The starting design is a 122-residue nanobody modelled against a glutaredoxin from an unclassified Candidatus Methanoperedenaceae. All structures and binding effects here are computed, and none has been tested experimentally.

Target sequence: MVSVKLYSAQSCPFCAMARNFFKGAGVEFEDIDMSKDPDAAEEMVRKSGKMLIPQIEIGDTIIVGFDEEAIKRELGIDV

Starting nanobody: QVQLVETGGGLVQAGGSLRLSCAASGNISYINIMGWYRQAPGKQRELVAAITSSGYTRYADSVQGRFTISRDNAKNAVYLQMNSLTPEDTAVYFCNAFVRIDPNINAMEMYWGQGTQVTVSS

This is the structural model for those sequences.
């Protein structure tokens, strides 16, 4: 089972879209709320070089922004 | 870059009211979402209220009915009217903004102010 991490914030609409997609597809994920965990923002930027949200880490791959087709390809699912 | 400056914090007695203001400045043309978060000592920062440029609002359950968020799009400013304050509302209040800088990517940049202290005495 591949790990899925979502770097997010509470009032971000694209983050809400990502959460809804994972829940609808039955994908377990760790929701890393950067408004609650300031160290998470540094980790996200260290890994991707980008200060944009959401970012989605699937295994060793980082997708910047909510890109449903890229997420499906990395997870091997068709929704 | 966008800079956010909060004003209006201070000391108030329980049952009282305060109005927070936050103005955005810098290299900005459009701010999609503005809002307020707060952080009490020893706790994580939590969402208080947010408002879109079109005027849709969202509130934390703990402040619903007591706090009102509003914004002035021409001034890039957001306001938080806080009524019926209790000591549990004591926190540093942070202004927050989201800006979509690339229309081809479903992502936003997130900005924070430096915070303003609100202290509610019993």
């Amino acid at each position: 089972m591949v790990s899925v991490k979502l770097y997010s914030a509470q009032s971000c609409p694209f983050c809400a879209m990502a959460r809804n997609f994972f829940k609808g597809a039955g994908v377990e994920f760790e929701d890393i709320d950067m408004s609650k965990d300031p160290d998470a923002a540094e980790e996200m930027v260290r890994k991707s070089g980008k200060m944009l949200i959401p970012q989605i880490e699937i295994g060793d791959t980082i997708i910047v922004g909510f890109d449903e087709e890229a997420i499906k390809r990395e997870l091997g699912i068709d929704v | 870059q966008v800079q956010l400056v909060e004003t209006g914090g201070g000391l108030v007695q329980a049952g009282g009211s305060l109005r927070l203001s936050c103005a955005a400045s810098g290299n900005i043309s459009y701010i999609n979402i503005m809002g307020w978060y707060r952080q009490a000592p020893g706790k994580q920062r939590e969402l208080v209220a947010a408002i879109t440029s079109s005027g849709y609002t969202r509130y934390a359950d703990s402040v619903q009915g007591r706090f009102t968020i509003s914004r002035d799009n021409a001034k890039n400013a957001v306001y938080l009217q806080m009524n019926s304050l209790t000591p549990e509302d004591t926190a540093v209040y942070f202004c927050n903004a989201f800006v979509r800088i690339d229309p081809n990517i479903n992502a936003m940049e997130m900005y924070w102010g430096q915070g303003t202290q609100v202290t509610v005495s019993s």

Numbering is sequential along each chain, with no antibody scheme applied. The nanobody sits on a mostly loop-built surface, using CDR3 and one framework face. In CDR3, Phe98 lies against target Ala9, Ser11, Cys12 and Ile53, while Asn106 and Met108 form backbone hydrogen bonds with target Phe66 and Ile53, respectively. Ile33 in CDR1 meets target Pro13, Arg58 in CDR2 bonds to the backbone of target Gln10, and framework Tyr37 bonds to target Ser11.

Every substitution below is in the nanobody, and each mutant is made from and compared with the best design so far.

## Mutant 1: F98A

F98A removes the ring that rests on target Ala9, Ser11, Cys12 and Ile53. My read of the prediction: probably no real difference in affinity. Ala98 keeps no consistent contact, so the ring seems to contribute less here than its central location suggests. The starting design stays.

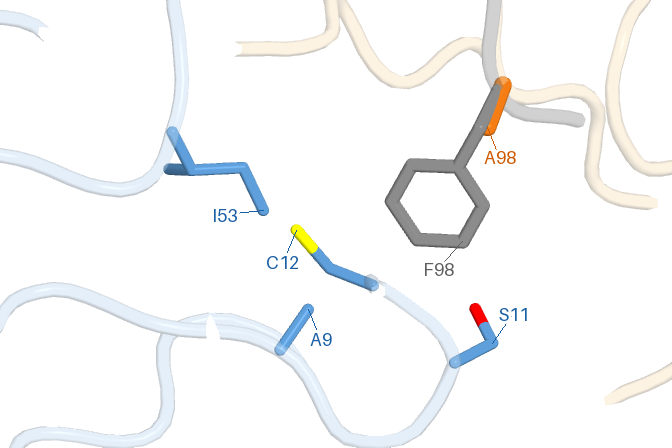
F98A, with the old side chain in gray, the new one in orange, and target Ala9, Ser11, Cys12 and Ile53 in blue. Only one of the repeated predictions is pictured each time, with dashes for its possible hydrogen bonds; the discussion ignores those that don't recur across predictions.

## Mutant 2: A50L

A50L enlarges a CDR2 residue that just grazes target Ser11. I'd annotate it as affinity-neutral in the model. Leu50 does settle against Ser11, but a hydrocarbon side chain presumably earns little from a small polar partner. Ala50 stays.

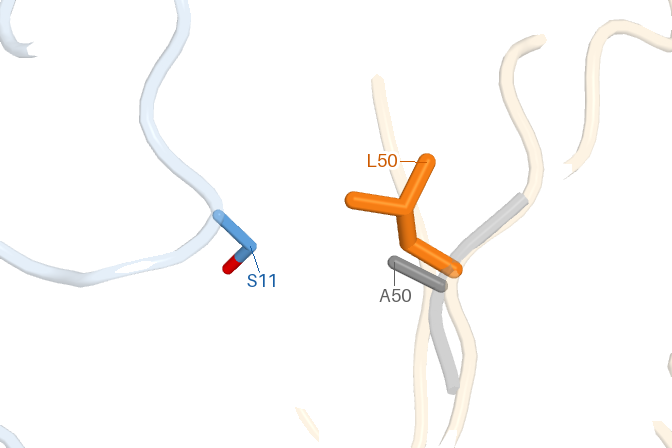
A50L beside target Ser11.

## Mutant 3: N106G

Asn106 lies against target Phe14 and Phe66 and hydrogen-bonds to the Phe66 backbone through both its backbone and its side chain. If N106G is applied, binding is predicted to go down sharply. The mutant has no reliable placement on the target. Glycine removes the amide and loosens the loop, and either could undermine that attachment. It is discarded.

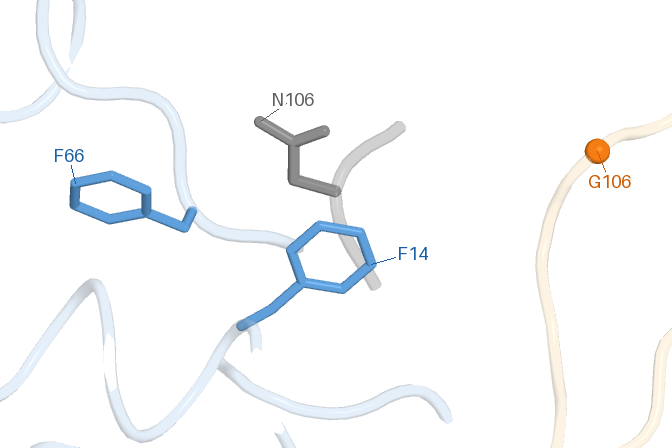
N106G overlaid on the earlier pose, with target Phe14 and Phe66.

## Mutant 4: M108Y and E109R

Met108 touches target Pro13 and Phe14 and pairs with the Ile53 backbone, while Glu109 only brushes target Met51 and Leu52. M108Y with E109R is a predicted gain for binding.

Tyr108 keeps the methionine's contacts and adds target Cys12, whereas Arg109 remains peripheral. An aromatic ring plausibly covers the Cys-Pro-Phe patch better, but the charge reversal next door could also matter. Both substitutions are carried forward.

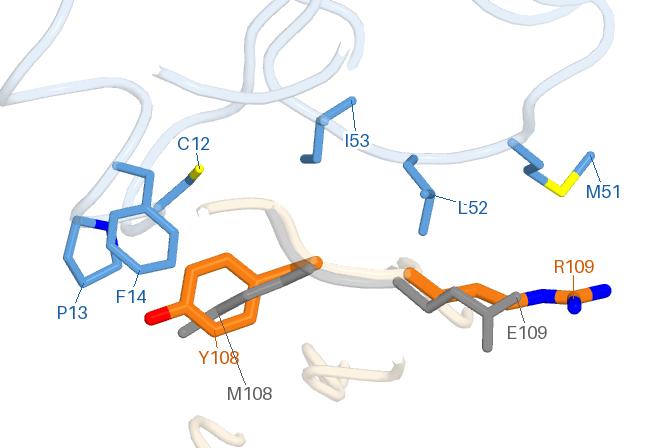
M108Y and E109R with target Cys12, Pro13, Phe14, Met51, Leu52 and Ile53.

## Mutant 5: I105T

I105T puts a smaller, polar residue where isoleucine skims target Val64 and Gly65. My read of the model: probably a large loss in affinity. No dependable bound arrangement emerges. Such light contacts don't explain the drop, though Ile105 may help shape the loop beside Asn106. Isoleucine stays.

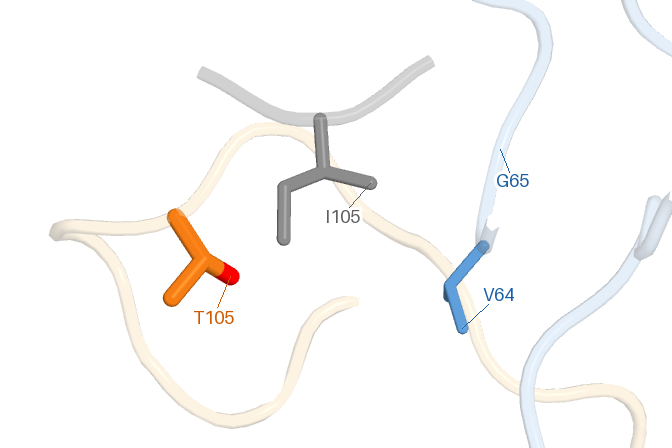
I105T overlaid on the earlier pose, with target Val64 and Gly65.

## Mutant 6: R58S and N106Y

In the current model, Arg58 only grazes target Ser11, while Asn106 still touches target Phe14 and bonds to Phe66. My annotation for R58S with N106Y: predicted to be strongly affinity-reducing. The model cannot place this mutant with confidence. Tyrosine may be too bulky to stand in for the small amide, but its effect can't be separated from that of R58S. Neither is kept.

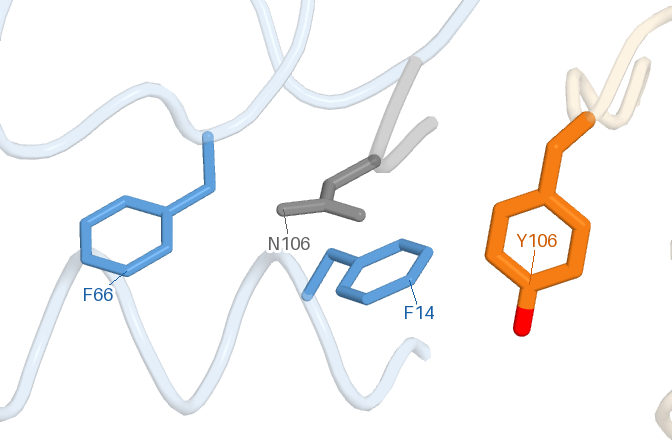
N106Y overlaid on the earlier pose, with target Phe14 and Phe66.

## Mutant 7: F98L

F98L trades the ring against target Ala9, Ser11, Cys12 and Ile53 for a smaller, branched side chain. Applied to this design, it is expected to send binding far down. There is no trustworthy complex to inspect. Alanine was tolerated in the starting design, so lost bulk alone is a poor explanation. Phe98 stays.

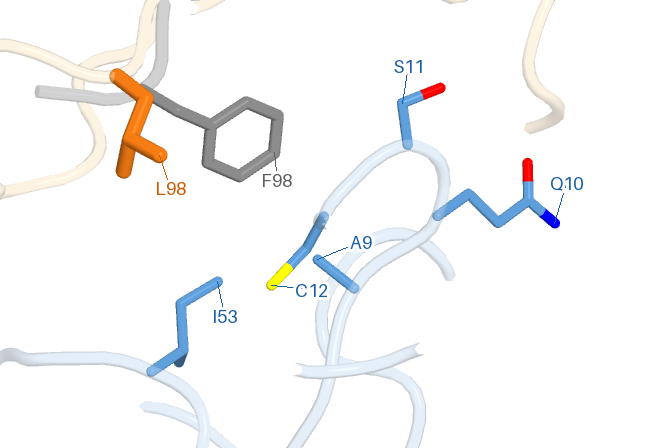
F98L overlaid on the earlier pose, with target Ala9, Gln10, Ser11, Cys12 and Ile53.

## Mutant 8: F98V and R109P

F98V replaces the same ring, and R109P replaces an arginine at the fringe of target Met51 and Leu52. The pair is a large predicted loss for binding, and the nanobody's position becomes uncertain. Proline may distort the backbone beside Tyr108's bond to target Ile53, and valine may fit poorly at 98. Both are dropped.

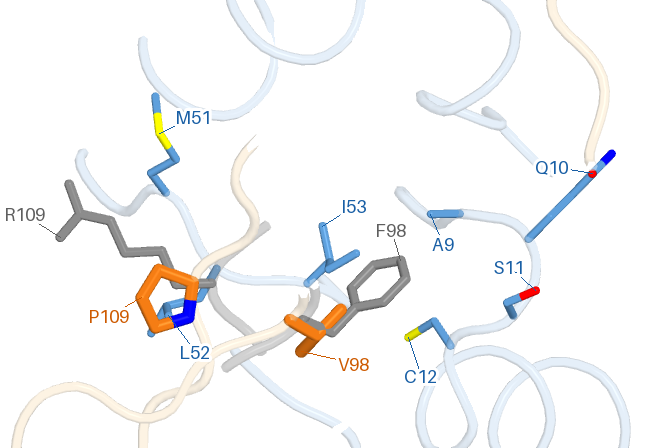
F98V and R109P overlaid on the earlier pose, with target Ala9 through Cys12 and Met51 through Ile53.

## Mutant 9: I33M and I101G

Ile33 rests on target Pro13, and Ile101 in CDR3 lightly touches target Leu52. Here's my read on I33M with I101G: probably a loss in modelled affinity. Met33 keeps Pro13 and adds target Ser11, while Gly101 has no regular partner. A more flexible CDR3 could outweigh the added contact, or methionine itself may fit less well. Neither is kept.

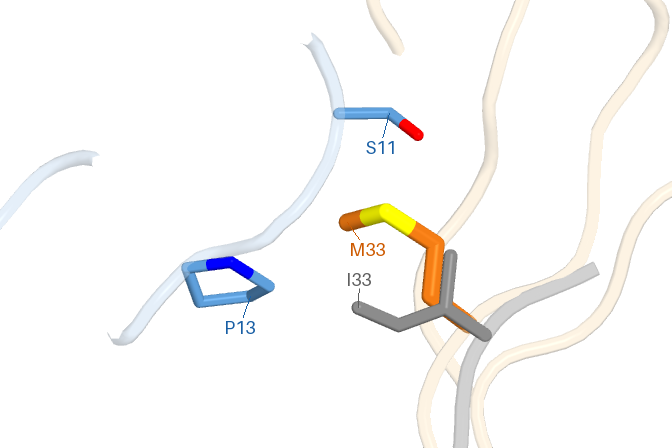
I33M with target Ser11 and Pro13.

## Mutant 10: I33V and A107G

I33V shortens the residue on target Pro13. A107G removes a methyl from a residue in glancing contact with target Phe14, Leu52, Ile53, Pro54 and Gly65. I'd label the pair strongly affinity-reducing in the prediction. No convincing pose results. Glycine might loosen the stretch between the backbone-bonded Asn106 and Tyr108, but this mutant alone can't assign blame. The pair is discarded.

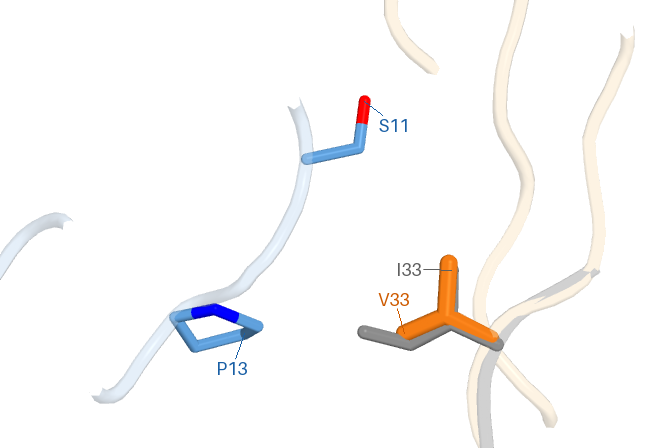
I33V overlaid on the earlier pose, with target Ser11 and Pro13.

## Mutant 11: I28T and R109L

Ile28 in CDR1 has no persistent target contact, and Arg109 only brushes target Met51 and Leu52. If I28T and R109L are applied, binding is predicted to go up.

Leu109 now nestles against Met51 and Leu52, and nanobody Tyr37 gains a hydrogen bond to the target's Ser11 backbone. Thr28 stays off the interface. Matching leucine to two hydrophobic residues is an appealing explanation, although a contribution from I28T can't be excluded. Both are carried forward.

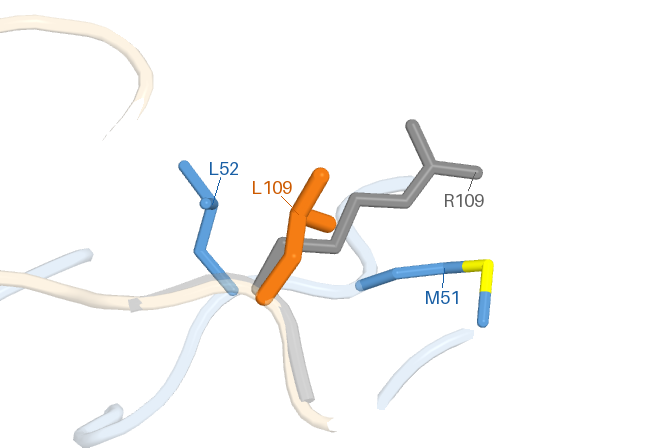
R109L with target Met51 and Leu52.

## Mutant 12: I33R and R100K

Ile33 and Arg100 lean on target Pro13 and Phe14, respectively. I33R with R100K is a large loss for computed binding.

Arg33 touches Pro13 and Ser11 and bonds to the Ser11 backbone, while Lys100 retains Phe14. However, nanobody Tyr37 switches its backbone partner from target Ser11 to Gln10, and Arg58 loses its bond to Gln10. A long, charged residue at 33 may disturb this network, though lysine could share the blame. Neither is kept.

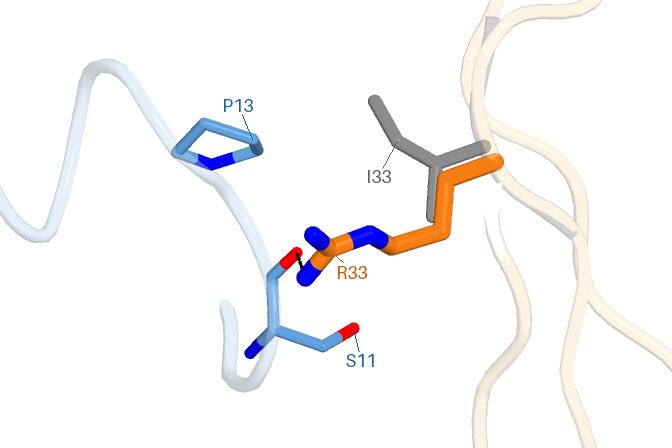
I33R with target Ser11 and Pro13.

## Mutant 13: F98L

F98L comes up again, now alongside Thr28 and Leu109, with the ring still on target Ala9, Ser11, Cys12 and Ile53. My read of this prediction: probably a gain in affinity.

Leu98 touches only Ser11 and Cys12, but other CDR3 residues engage. Asn96 hydrogen-bonds to target Ser11, Ala107 meets target Leu52, and Met110 reaches target Ala9. Perhaps the smaller residue lets the loop settle closer, provided the surrounding sequence supports it. Only I28T and R109L separate this from mutant 7, so the outcome depends heavily on background. Leu98 is carried forward.

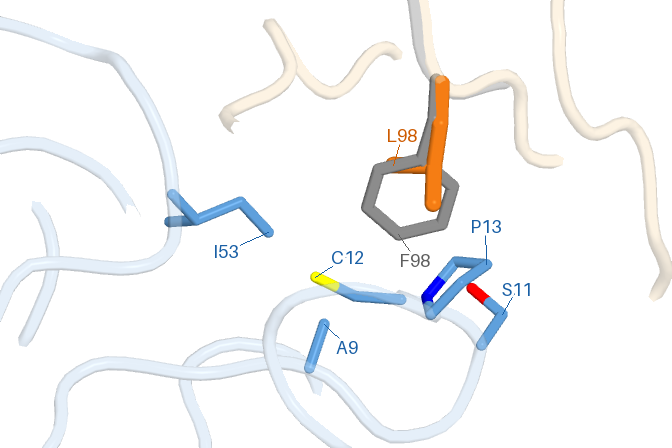
F98L with target Ala9, Ser11, Cys12, Pro13 and Ile53.

## Mutant 14: L109R

L109R restores arginine where leucine lies against target Met51 and Leu52. My annotation: predicted affinity-neutral. Arg109 holds on to Met51 alone, perhaps through the hydrocarbon part of its side chain. That cautions against crediting mutant 11 entirely to leucine. Leu109 stays.

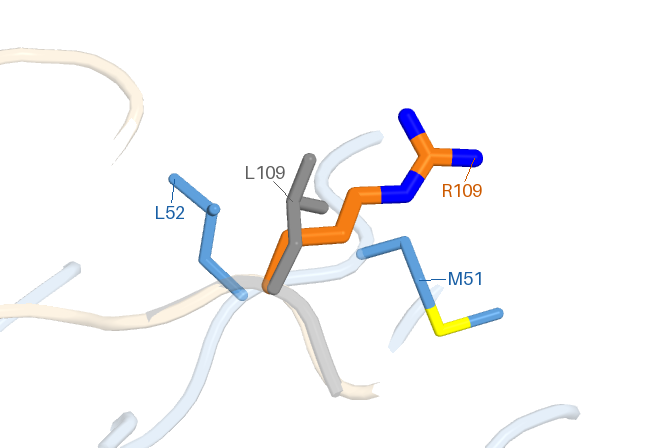
L109R with target Met51 and Leu52.

## Mutant 15: R58T and V99R

Arg58 hydrogen-bonds to the target's Gln10 backbone, while Val99 has no lasting target contact. With R58T and V99R applied, binding is expected to stay flat. Neither new residue engages the target, and Leu98 loses its contact with target Ser11. The Arg58 bond looks dispensable, unless V99R compensates indirectly. The best design so far is unchanged.

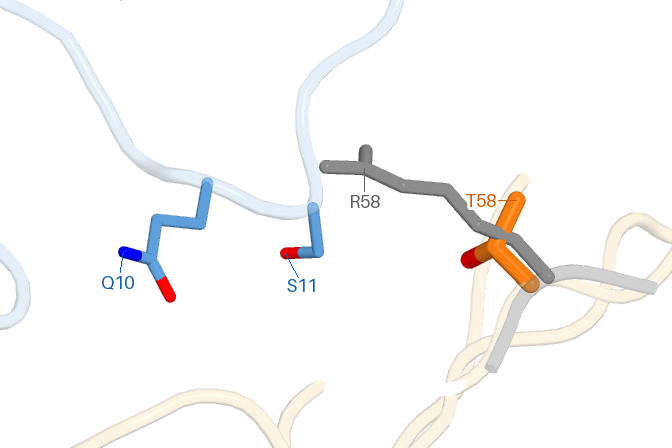
R58T with target Gln10 and Ser11.

## Mutant 16: R58S and N106L

R58S removes the same arginine from target Gln10, and N106L replaces the amide at target Phe14 and Phe66 with a similarly sized hydrocarbon. The pair is a predicted loss for binding.

Leu106 keeps both aromatic neighbours and the backbone pairing, but cannot make the side-chain bond to Phe66. Ser58 is disengaged, and nanobody Arg45 loses a bond to the target's Ser35 backbone. Since mutant 15 tolerates losing Arg58, I suspect the missing amide. Neither substitution is kept.

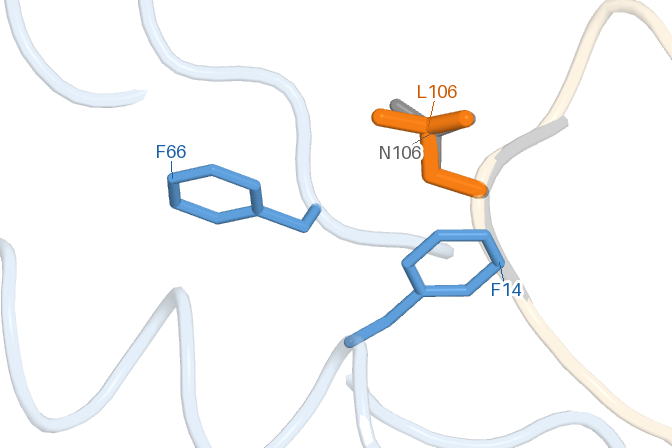
N106L with target Phe14 and Phe66.

## Mutant 17: L109M

L109M exchanges the leucine on target Met51 and Leu52 for a more flexible hydrophobic residue. Here's my read: probably no real difference in predicted affinity. Met109 keeps both contacts, suggesting that this patch is undemanding about shape. Leu109 stays.

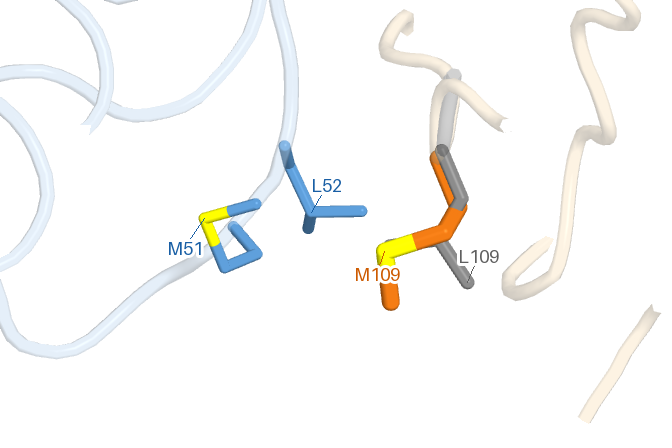
L109M with target Met51 and Leu52.

## Mutant 18: I33V

I33V, this time alone, trims one carbon from the residue on target Pro13. It is a modelled gain for binding. Val33 retains Pro13, and Leu98 loses its contact with target Ser11, so the contacts don't explain the improvement. The result shifts suspicion in mutant 10 toward A107G, although the background has also changed. Val33 is carried forward.

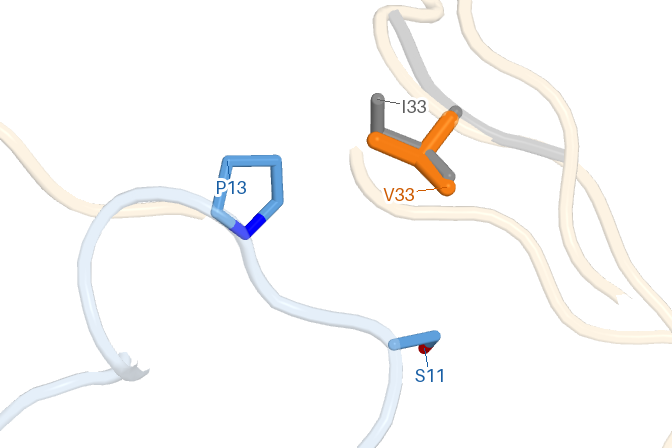
I33V with target Ser11 and Pro13.

## Mutant 19: Y56I

Y56I replaces a CDR2 tyrosine that makes no sustained contact with the target. I'd annotate it as affinity-neutral by prediction. Ile56 is equally uninvolved, which fits a position outside the interface. Tyr56 stays.

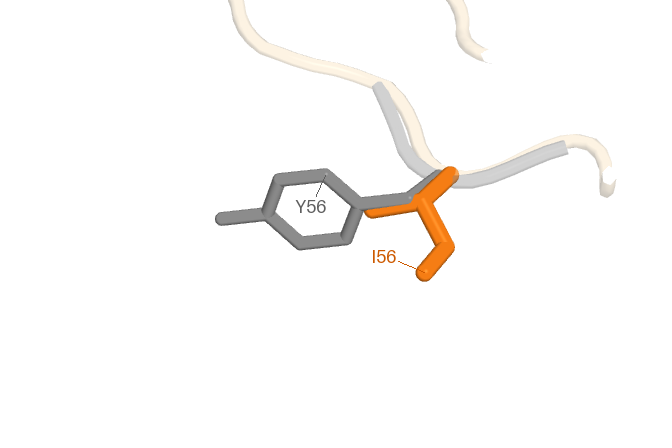
Y56I, with no target residue near enough to draw.

## What the predictions favor

The best design overall is mutant 18, which differs from the start by I28T, I33V, F98L, M108Y and E109L. It is predicted to bind far better than the starting design, with a confidently modelled interface.

Final nanobody: QVQLVETGGGLVQAGGSLRLSCAASGNTSYINVMGWYRQAPGKQRELVAAITSSGYTRYADSVQGRFTISRDNAKNAVYLQMNSLTPEDTAVYFCNALVRIDPNINAYLMYWGQGTQVTVSS

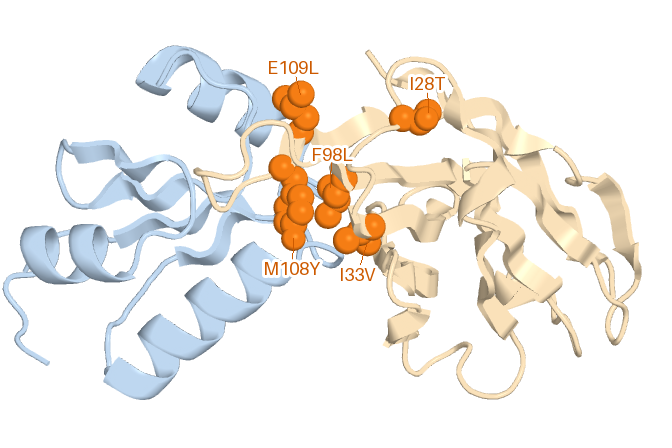
The final complex, with the target in pale blue, the nanobody in pale orange, and side chains that differ from the start as orange spheres.

The predictions favor a CDR3 that pairs with the target's backbone at Phe66 and Ile53 while covering Cys12, Pro13 and Phe14. Asn106 supplies a compact hydrogen-bonding amide, Tyr108 supplies a broad ring (though it is never tested alone), and Arg100 adds cover on target Phe14. Hydrophobic Ile101, Ala107, Leu109 and Met110 line the target's stretch from Met51 to Ile53. Position 109 is permissive in the later designs, where leucine, methionine and arginine fare alike.

Around the target's Gln10 to Pro13 segment, the models favor modest hydrophobic residues, Val33 and Leu98, with polar Tyr37 and Asn96 bonding to target Ser11. Leu98 helps only once Thr28 and Leu109 are present. The framework completes the site, with Leu47 on target Gln10, Arg45 and Trp112 on target Ser35, and Gln44 on target Lys36.

The predictions argue against replacing Asn106 or putting threonine at 105. With less certainty, because they come in pairs of substitutions, they also disfavor glycine at 101 or 107, proline at 109 and long side chains at 33. An added contact does not by itself mean better predicted binding, and preserving the shape and backbone pairing of CDR3 appears to matter more.